# Nanobody recognition of a plasmid stabilization protein

The target is a plasmid stabilization protein from the Bacteroidota/Chlorobiota group.

Target sequence: MKLVLHSKASHELEDITEWYENKEPGLGADFILDFEISLQTIKRHPESGTPLTPNERRFSLSKFPYGIIYSLDIDGIIVFAIMHIKRKPDYWSSRKEI

Starting nanobody, numbered sequentially along the chain: QVQLQESGGGLVQAGGSLRLSCAAAGRTYSILYMGWFRQAPGKEREFVGTMNRNTGTTYYADSVKGRFIISRDNAKNTVYLQMNSLKPEDTAVYYCAAAPVLFTDTPPNAYWGQGTQVTVSS

In silico complex, binder last:
């Protein structure tokens, strides 16, 4: 199953990873690993995320306070955001538009 | 920012072997997968193989399975492509690619090297 990161989600991944690495060497790599394992789980079980909207779900990372915001369509999985648990739940909603 | 540098390309006779290297520099903590694509003249870039640098798990295109082996040296942020039983159809520019997530086709958010030429003569 194809999985695509929205460009703004990709930027979030880079920014979060850098932030953790600057706090402590190796934390950025730990974040990437948790994120990748979470993506593999989503690819294997696309319905495993908690419904957030009729079409979007949130899958929480296991070791970091972030969730992956994603949807399914006929072409695969689109990741719209990597959202901190305390952020406003709909800040990513404009990313659904072309 | 990740910079990738390939090396080890060259001319080799069919049936021979060649080992490519790809060294990563910069924000290497942001890349979990490193791997290889190749592009023959007049053709689209095609996937060769990739490795999860943390677990060592590998994925290969069917056309190279059993002949090509990806290995790593994480202390040097380097992955290798051991190419055995080379055929003239393996002739291409080989590109290193790196990304934070698994890729088996051209990834949209990957870092790329400049490429290294491999030529397999009859």
């Amino acid at each position: 199953m194809k999985l695509v990161l929205h460009s703004k989600a990709s930027h979030e991944l880079e920014d979060i990873t850098e932030w953790y690495e600057n706090k402590e060497p190796g934390l950025g790599a730990d974040f990437i690993l948790d994120f990748e394992i979470s993506l593999q789980t989503i690819k294997r079980h696309p319905e495993s995320g908690t419904p957030l909207t009729p079409n979007e779900r949130r899958f929480s990372l296991s070791k970091f306070p972030y969730g992956i915001i994603y949807s399914l369509d006929i072409d695969g999985i689109i990741v719209f955001a990597i959202m901190h648990i305390k952020r406003k739940p709909d800040y990513w909603s404009s990313r659904k538009e072309i | 920012q990740v910079q990738l540098q390939e090396s080890g390309g060259g001319l080799v006779q069919a049936g021979g072997s060649l080992r490519l290297s790809c060294a990563a520099a910069g924000r290497t903590y942001s890349i979990l997968y490193m791997g290889w694509f190749r592009q023959a003249p007049g053709k689209e870039r095609e996937f060769v193989g990739t490795m999860n640098r943390n677990t060592g798990t590998t994925y290969y295109a069917d056309s190279v399975k059993g002949r090509f082996i990806i290995s790593r040296d994480n202390a040097k942020n380097t992955v290798y492509l051991q190419m055995n039983s080379l055929k003239p159809e393996d002739t291409a520019v080989y590109y290193c690619a790196a990304a934070p997530v698994l890729f088996t086709d051209t990834p949209p958010n990957a870092y790329w090297g400049q490429g290294t030429q491999v030529t397999v003569s009859s």

Every structure and every change in binding described here is a computer prediction, not a measurement.

1. The first round changes N to A at position 54, in the binder's CDR2, and the edit is expected to help. The starting design has no reliable placement on the target, whereas the variant does settle into one. A54 itself makes no consistent contact, so the contacts do not explain the gain, although shedding a polar amide may make the loop easier to accommodate. The variant becomes the parent, the design on which further edits are made and against which they are judged.

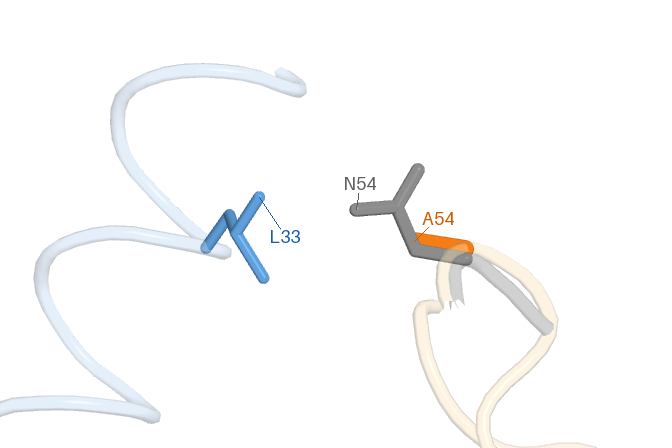
N to A at position 54 beside target L33, with the old side chain in gray, the new one in orange and the target in blue. Here and below, any dashes link polar atoms that lie close in one sampled model; the text follows the consensus of the predictions, so the two can differ.

2. With R to E at position 27, in CDR1, the nanobody is far less likely to bind, by the model. The parent's R27 forms a salt bridge with E18 on a target helix, and the variant has no dependable docked position. Reversing the charge probably turns an attraction into a repulsion. The parent keeps its arginine.

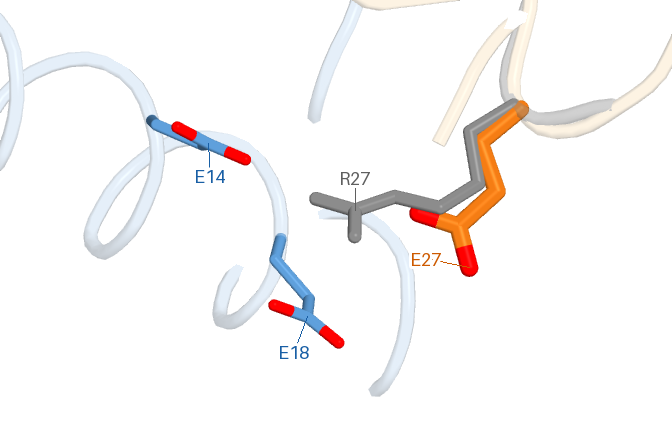
R to E at position 27, with the variant laid onto the parent's pose near target E14 and E18.

3. R to Y at position 27 is expected to hurt. Again the model cannot place the binder with confidence. Tyrosine is long and can donate a hydrogen bond, but it has no positive charge to pair with target E18. That a neutral residue costs less than an acidic one suggests that charge is what matters here. The edit is dropped.

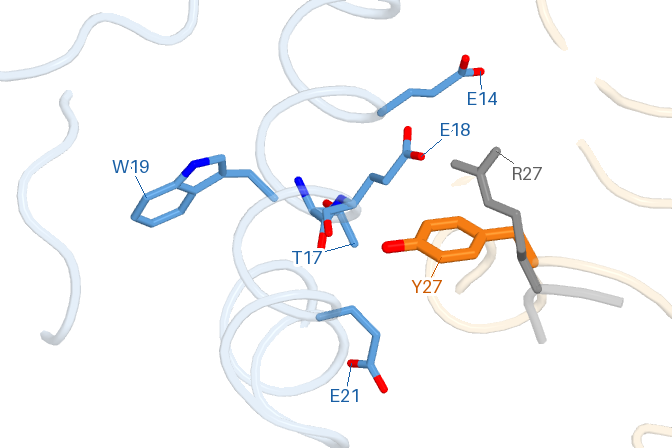
R to Y at position 27, shown with target E14, T17, E18, W19 and E21.

4. This round combines R to K at position 27 with D to Y at position 105, in CDR3, and the model rates the result more likely to bind. K27 preserves the salt bridge to target E18. Where D105 has no lasting contact, Y105 rests against target L3, E36 and L39, an aromatic ring being well suited to leucine side chains. Next door, the backbone of binder T106 gains a hydrogen bond to the backbone of L3, which lies in a target strand. The new contacts cluster around position 105, but the gain cannot be assigned to either edit alone. Both are carried forward.

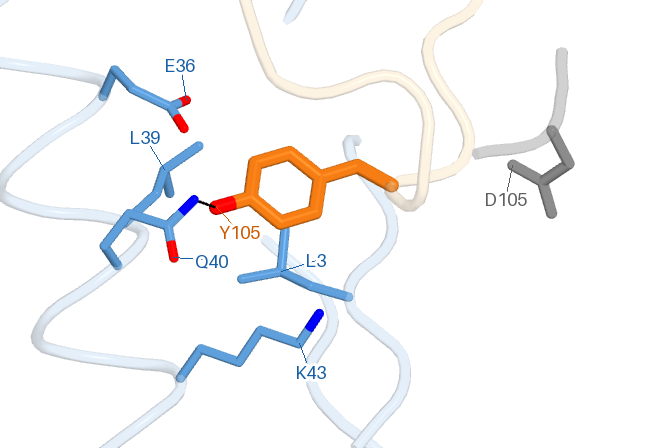
D to Y at position 105, with the old binder laid onto the new pose among target L3, E36, L39, Q40 and K43.

5. Changing Y to H at position 29, in CDR1, is expected to hurt badly. The parent's Y29 lies against T17 and E21 on the target helix that also carries E18, while the histidine variant finds no convincing pose. The smaller, more polar ring may cover this stretch of helix too poorly. Y29 stays.

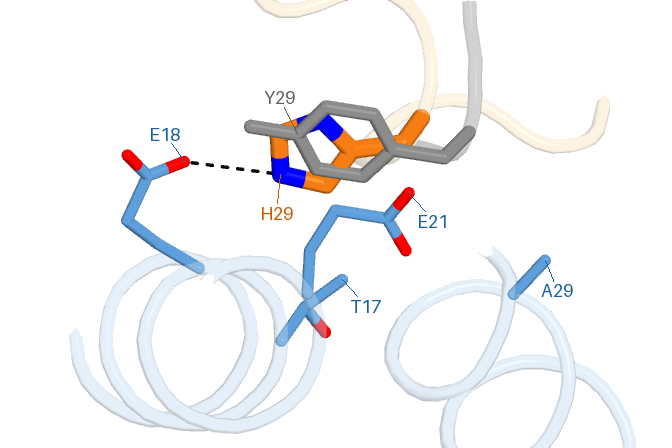
Y to H at position 29, near target T17, E18, E21 and A29.

6. Y to E at position 105 leaves the predicted likelihood of binding about the same. The ring's contacts with target L3, E36 and L39 give way to a glancing contact with target K2, and the backbone hydrogen bond from binder T106 to L3 disappears. A favorable charge near K2 may offset these losses, though no salt bridge appears. Tyrosine therefore seems not to be essential here, but with no gain on offer the parent retains it.

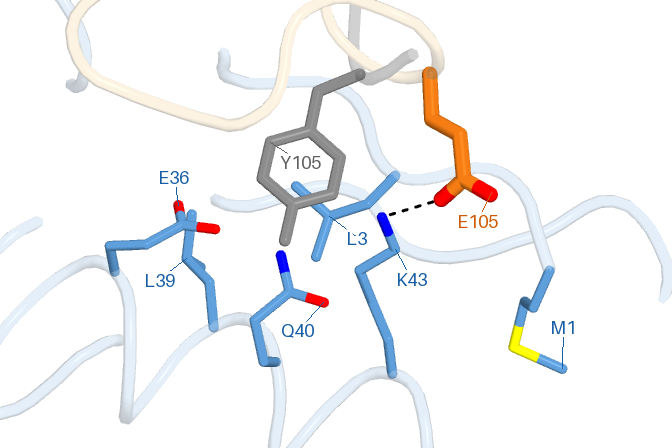
Y to E at position 105, shown with target M1, L3, E36, L39, Q40 and K43.

7. P to K at position 100, in CDR3, makes binding much less likely, by the model. P100 sits against target L13 in the parent, and with lysine the binder's placement becomes uncertain. The edit brings a charge to a nonpolar contact and removes proline's restraint on the backbone, and either could be responsible. It is not kept.

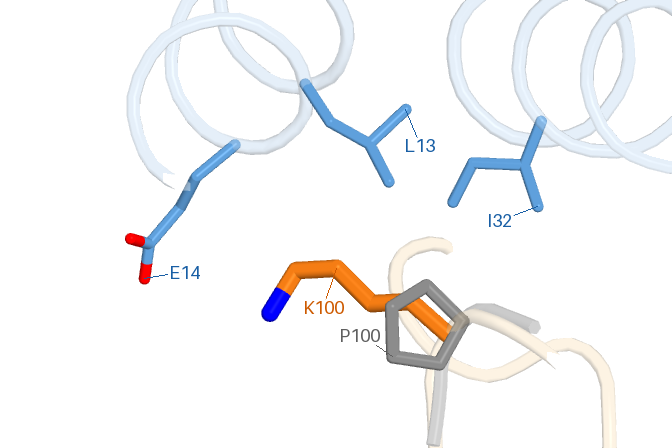
P to K at position 100, beside target L13, E14 and I32.

8. A large loss is expected from N to R at position 52, in CDR2. N52 only grazes target L33, yet the arginine variant has no reliable binding geometry. A long, charged side chain may be hard to fit beside that leucine, or the asparagine may help shape its own loop. The parent is unchanged.

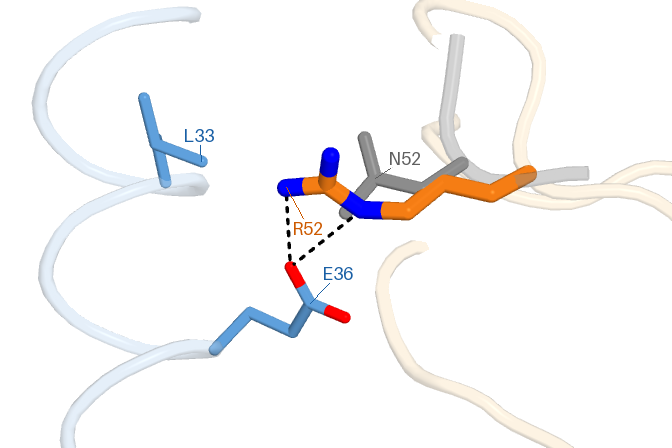
N to R at position 52, near target L33 and E36.

9. With Y to R at position 105, the model finds the nanobody less likely to bind. In place of the ring's contacts with target L3, E36 and L39, R105 brings a positive charge close to target K2. Binder T106 also loses its backbone bond to L3. Glutamate gives up that same bond at no net cost, so repulsion from K2 is a plausible reason why arginine fares worse. Y105 is retained.

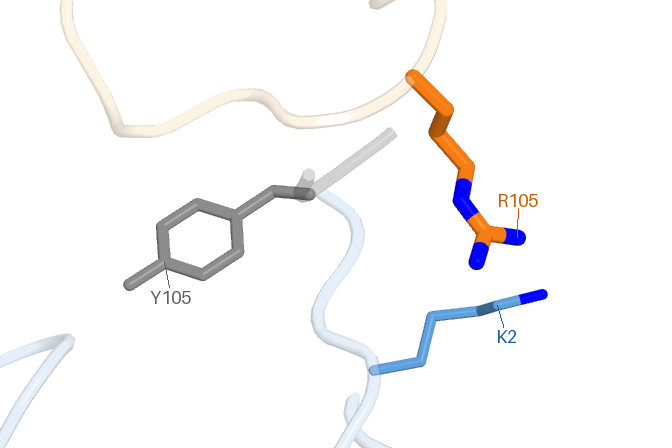
Y to R at position 105, with the old binder laid onto the new pose beside target K2.

10. Two CDR1 edits, K to Y at position 27 and Y to E at position 33, are together expected to hurt severely. In the parent, K27 pairs with target E18, while Y33 both leans on target E36 and hydrogen-bonds to it. The variant cannot be docked with confidence. Tyrosine at 27 is already unfavorable in round 3, and an acid at 33 would probably repel E36, but their shares of the loss cannot be separated. Neither is kept.

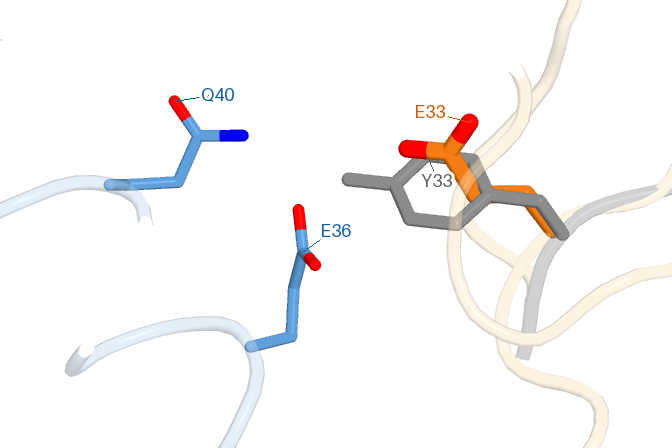
Y to E at position 33, with the variant laid onto the parent's pose near target E36 and Q40.

11. Pairing Y to H at position 29 with I to T at position 31 gives a design far less likely to bind, by the model. The parent has Y29 against target T17 and E21, and I31 in light contact with target I32; the variant has no well-defined pose. Histidine at 29 does comparable damage alone in round 5, so this round says little about threonine at 31. Both edits are discarded.

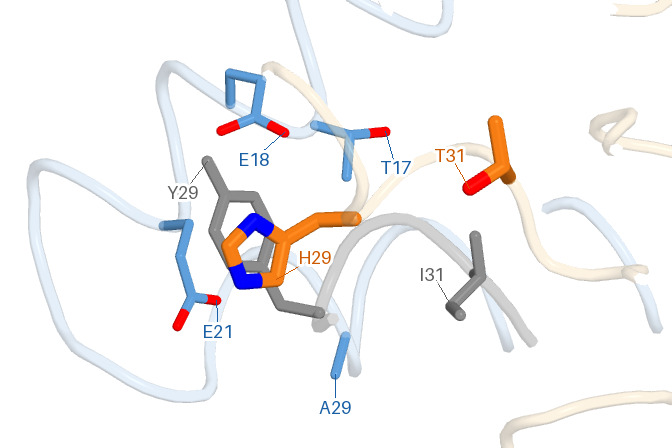
Y to H at position 29 and I to T at position 31, shown with target T17, E18, E21 and A29.

12. I to M at position 31, in CDR1, is expected to hurt. The isoleucine's faint contact with target I32 goes, and methionine makes no regular contact of its own. The backbone bond between binder T106 and target L3 is lost too, in a different loop. The branched isoleucine may help hold the binding loops in position in a way that flexible methionine does not. I31 remains.

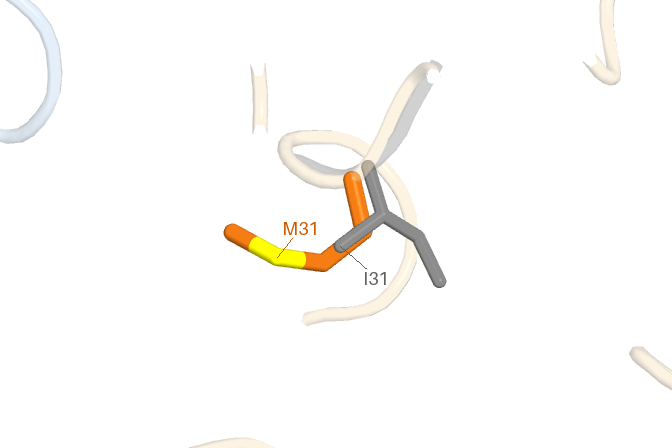
I to M at position 31, with no target residue close enough to be drawn.

13. A to Y at position 54 comes together with L to M at position 102, and binding becomes far less likely, by the model. In the current parent A54 rests on target L33, and Y54 extends that contact to target A29. In CDR3, L102 brushes target E36, whereas M102 brushes target K43. Binder Y29 gains contact with target E18, but binder L32 loses its contact with target L33. The large ring may displace a better fit around L33, though neither edit is tested alone. The parent stands.

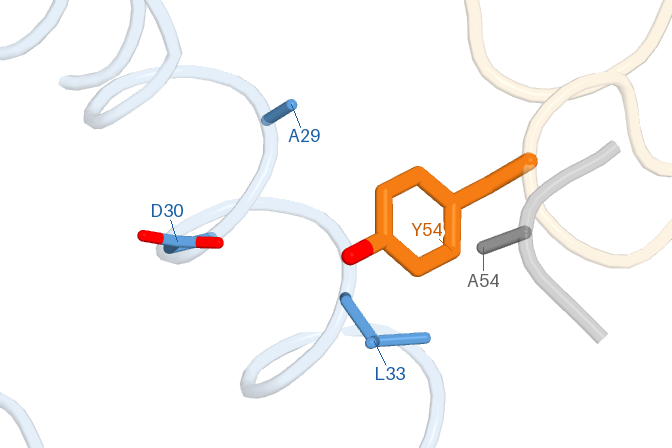
A to Y at position 54, beside target A29, D30 and L33.

14. The model expects N to W at position 52 to hurt greatly. The parent's slight contact between N52 and target L33 is replaced by no trustworthy pose at all. Tryptophan and arginine differ in chemistry but are both much larger than asparagine, so their shared result points to limited room or to a structural role for N52. The asparagine stays.

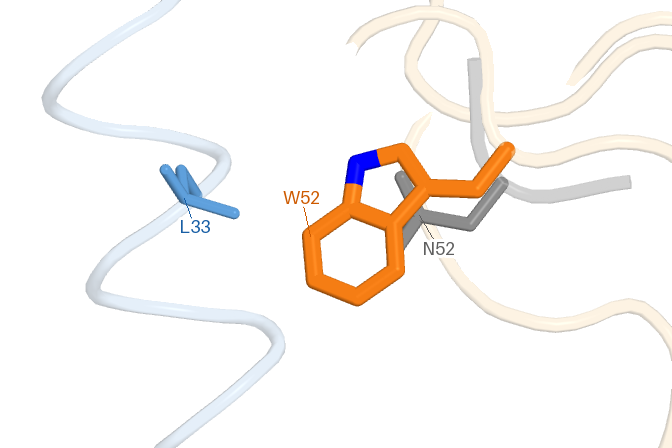
N to W at position 52, beside target L33.

15. I to T at position 31 and L to N at position 32 together leave the nanobody much less likely to bind, by the model. Binder L32 nestles against target I32, L33 and E36 in the parent, with binder I31 at the fringe of that patch. Once both are polar, the model no longer settles on a placement. Loss of hydrophobic contact is a likely cause, although the two edits are not separated. Neither is carried forward.

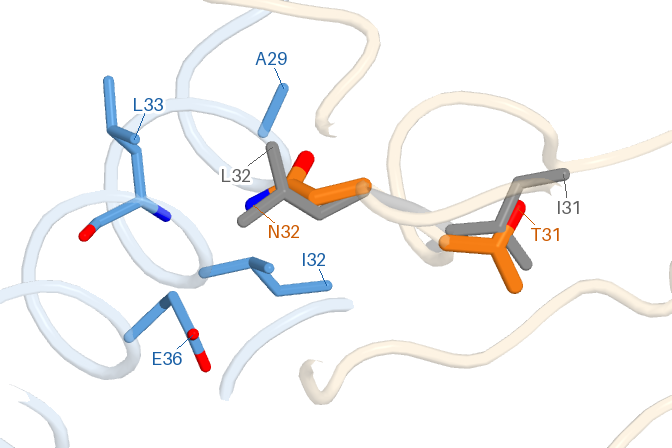
L to N at position 32 and I to T at position 31, with the variant laid onto the parent's pose near target A29, I32, L33 and E36.

16. L to N at position 102, in CDR3, is expected to help greatly. Both side chains make only marginal contact with target E36, and binder P100 even loses its contact with target L13, so these changes do not account for the size of the gain. A compact amide may suit the polar surroundings of E36 better than leucine does, or may favor a better loop shape. The variant becomes the parent.

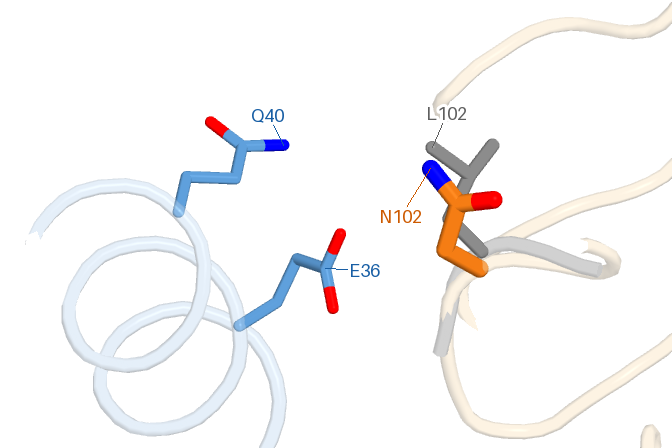
L to N at position 102, near target E36 and Q40.

17. After N to Y at position 102, the design is far less likely to bind, by the model. Where N102 skims target E36, Y102 also reaches target Q40 and K43, all lightly, and the binder shifts. Binder P100 gains contact with target L13 and I32. However, binder Y33 loses a hydrogen bond to Q40, and Y105 loses both its contact with target L3 and a hydrogen bond to E36. The bulky ring seems to push the binder away from these polar partners. N102 is kept.

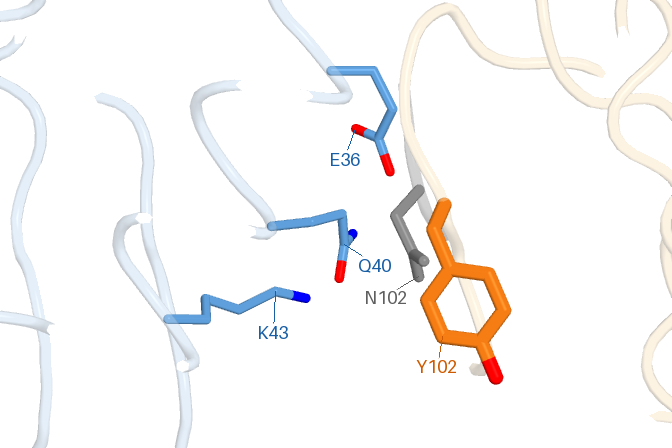
N to Y at position 102, shown with target E36, Q40 and K43.

The best design overall is that of round 16, which carries R to K at position 27, N to A at position 54, L to N at position 102 and D to Y at position 105. It has a confidently predicted interface and is far more likely to bind than the starting nanobody, by the model.

Final sequence: QVQLQESGGGLVQAGGSLRLSCAAAGKTYSILYMGWFRQAPGKEREFVGTMNRATGTTYYADSVKGRFIISRDNAKNTVYLQMNSLKPEDTAVYYCAAAPVNFTYTPPNAYWGQGTQVTVSS

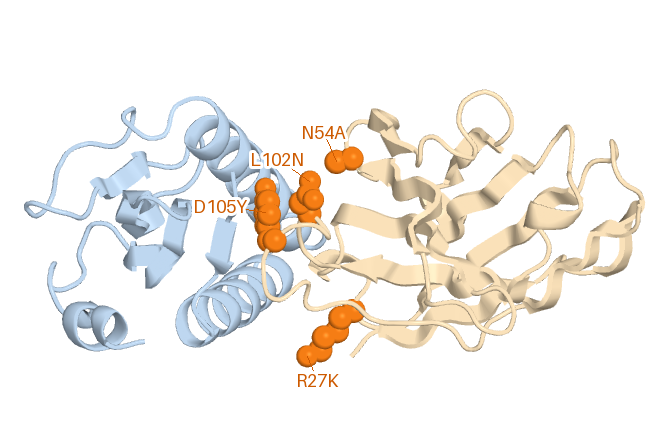
The whole final complex, with the target in pale blue, the binder in pale orange and the side chains that differ from the start as orange spheres.

Against this target, the predictions favor a CDR1 that combines charge, aromatic rings and hydrophobic contact. Binder position 27 needs a positive side chain, K or R, to meet target E18, and tyrosine at 29 covers target T17 and E21. Leucine at 32 fits against target I32, L33 and E36, with isoleucine preferred over methionine beside it at 31. Tyrosine at 33 hydrogen-bonds to target E36 and Q40. In CDR2, the favored residues are small: asparagine at 52, and alanine at 54 against target L33.

CDR3 carries the rest of the modelled interface. Binder V101 lies against target F35 and E36, T106 contacts target V4 and pairs backbone to backbone with target L3 and L5, and N109 hydrogen-bonds to target S10, although none of these three binder positions is varied. Tyrosine at 105 engages target L3, E36 and L39, though glutamate does about as well when tried. Proline is preferred over lysine at 100, and the compact, polar asparagine is the best residue tried at 102.

The predictions argue against losing the positive charge at binder position 27, shrinking the ring at 29, making both 31 and 32 polar, adding bulk at 52 or 102, and placing a positive charge at 105 near target K2.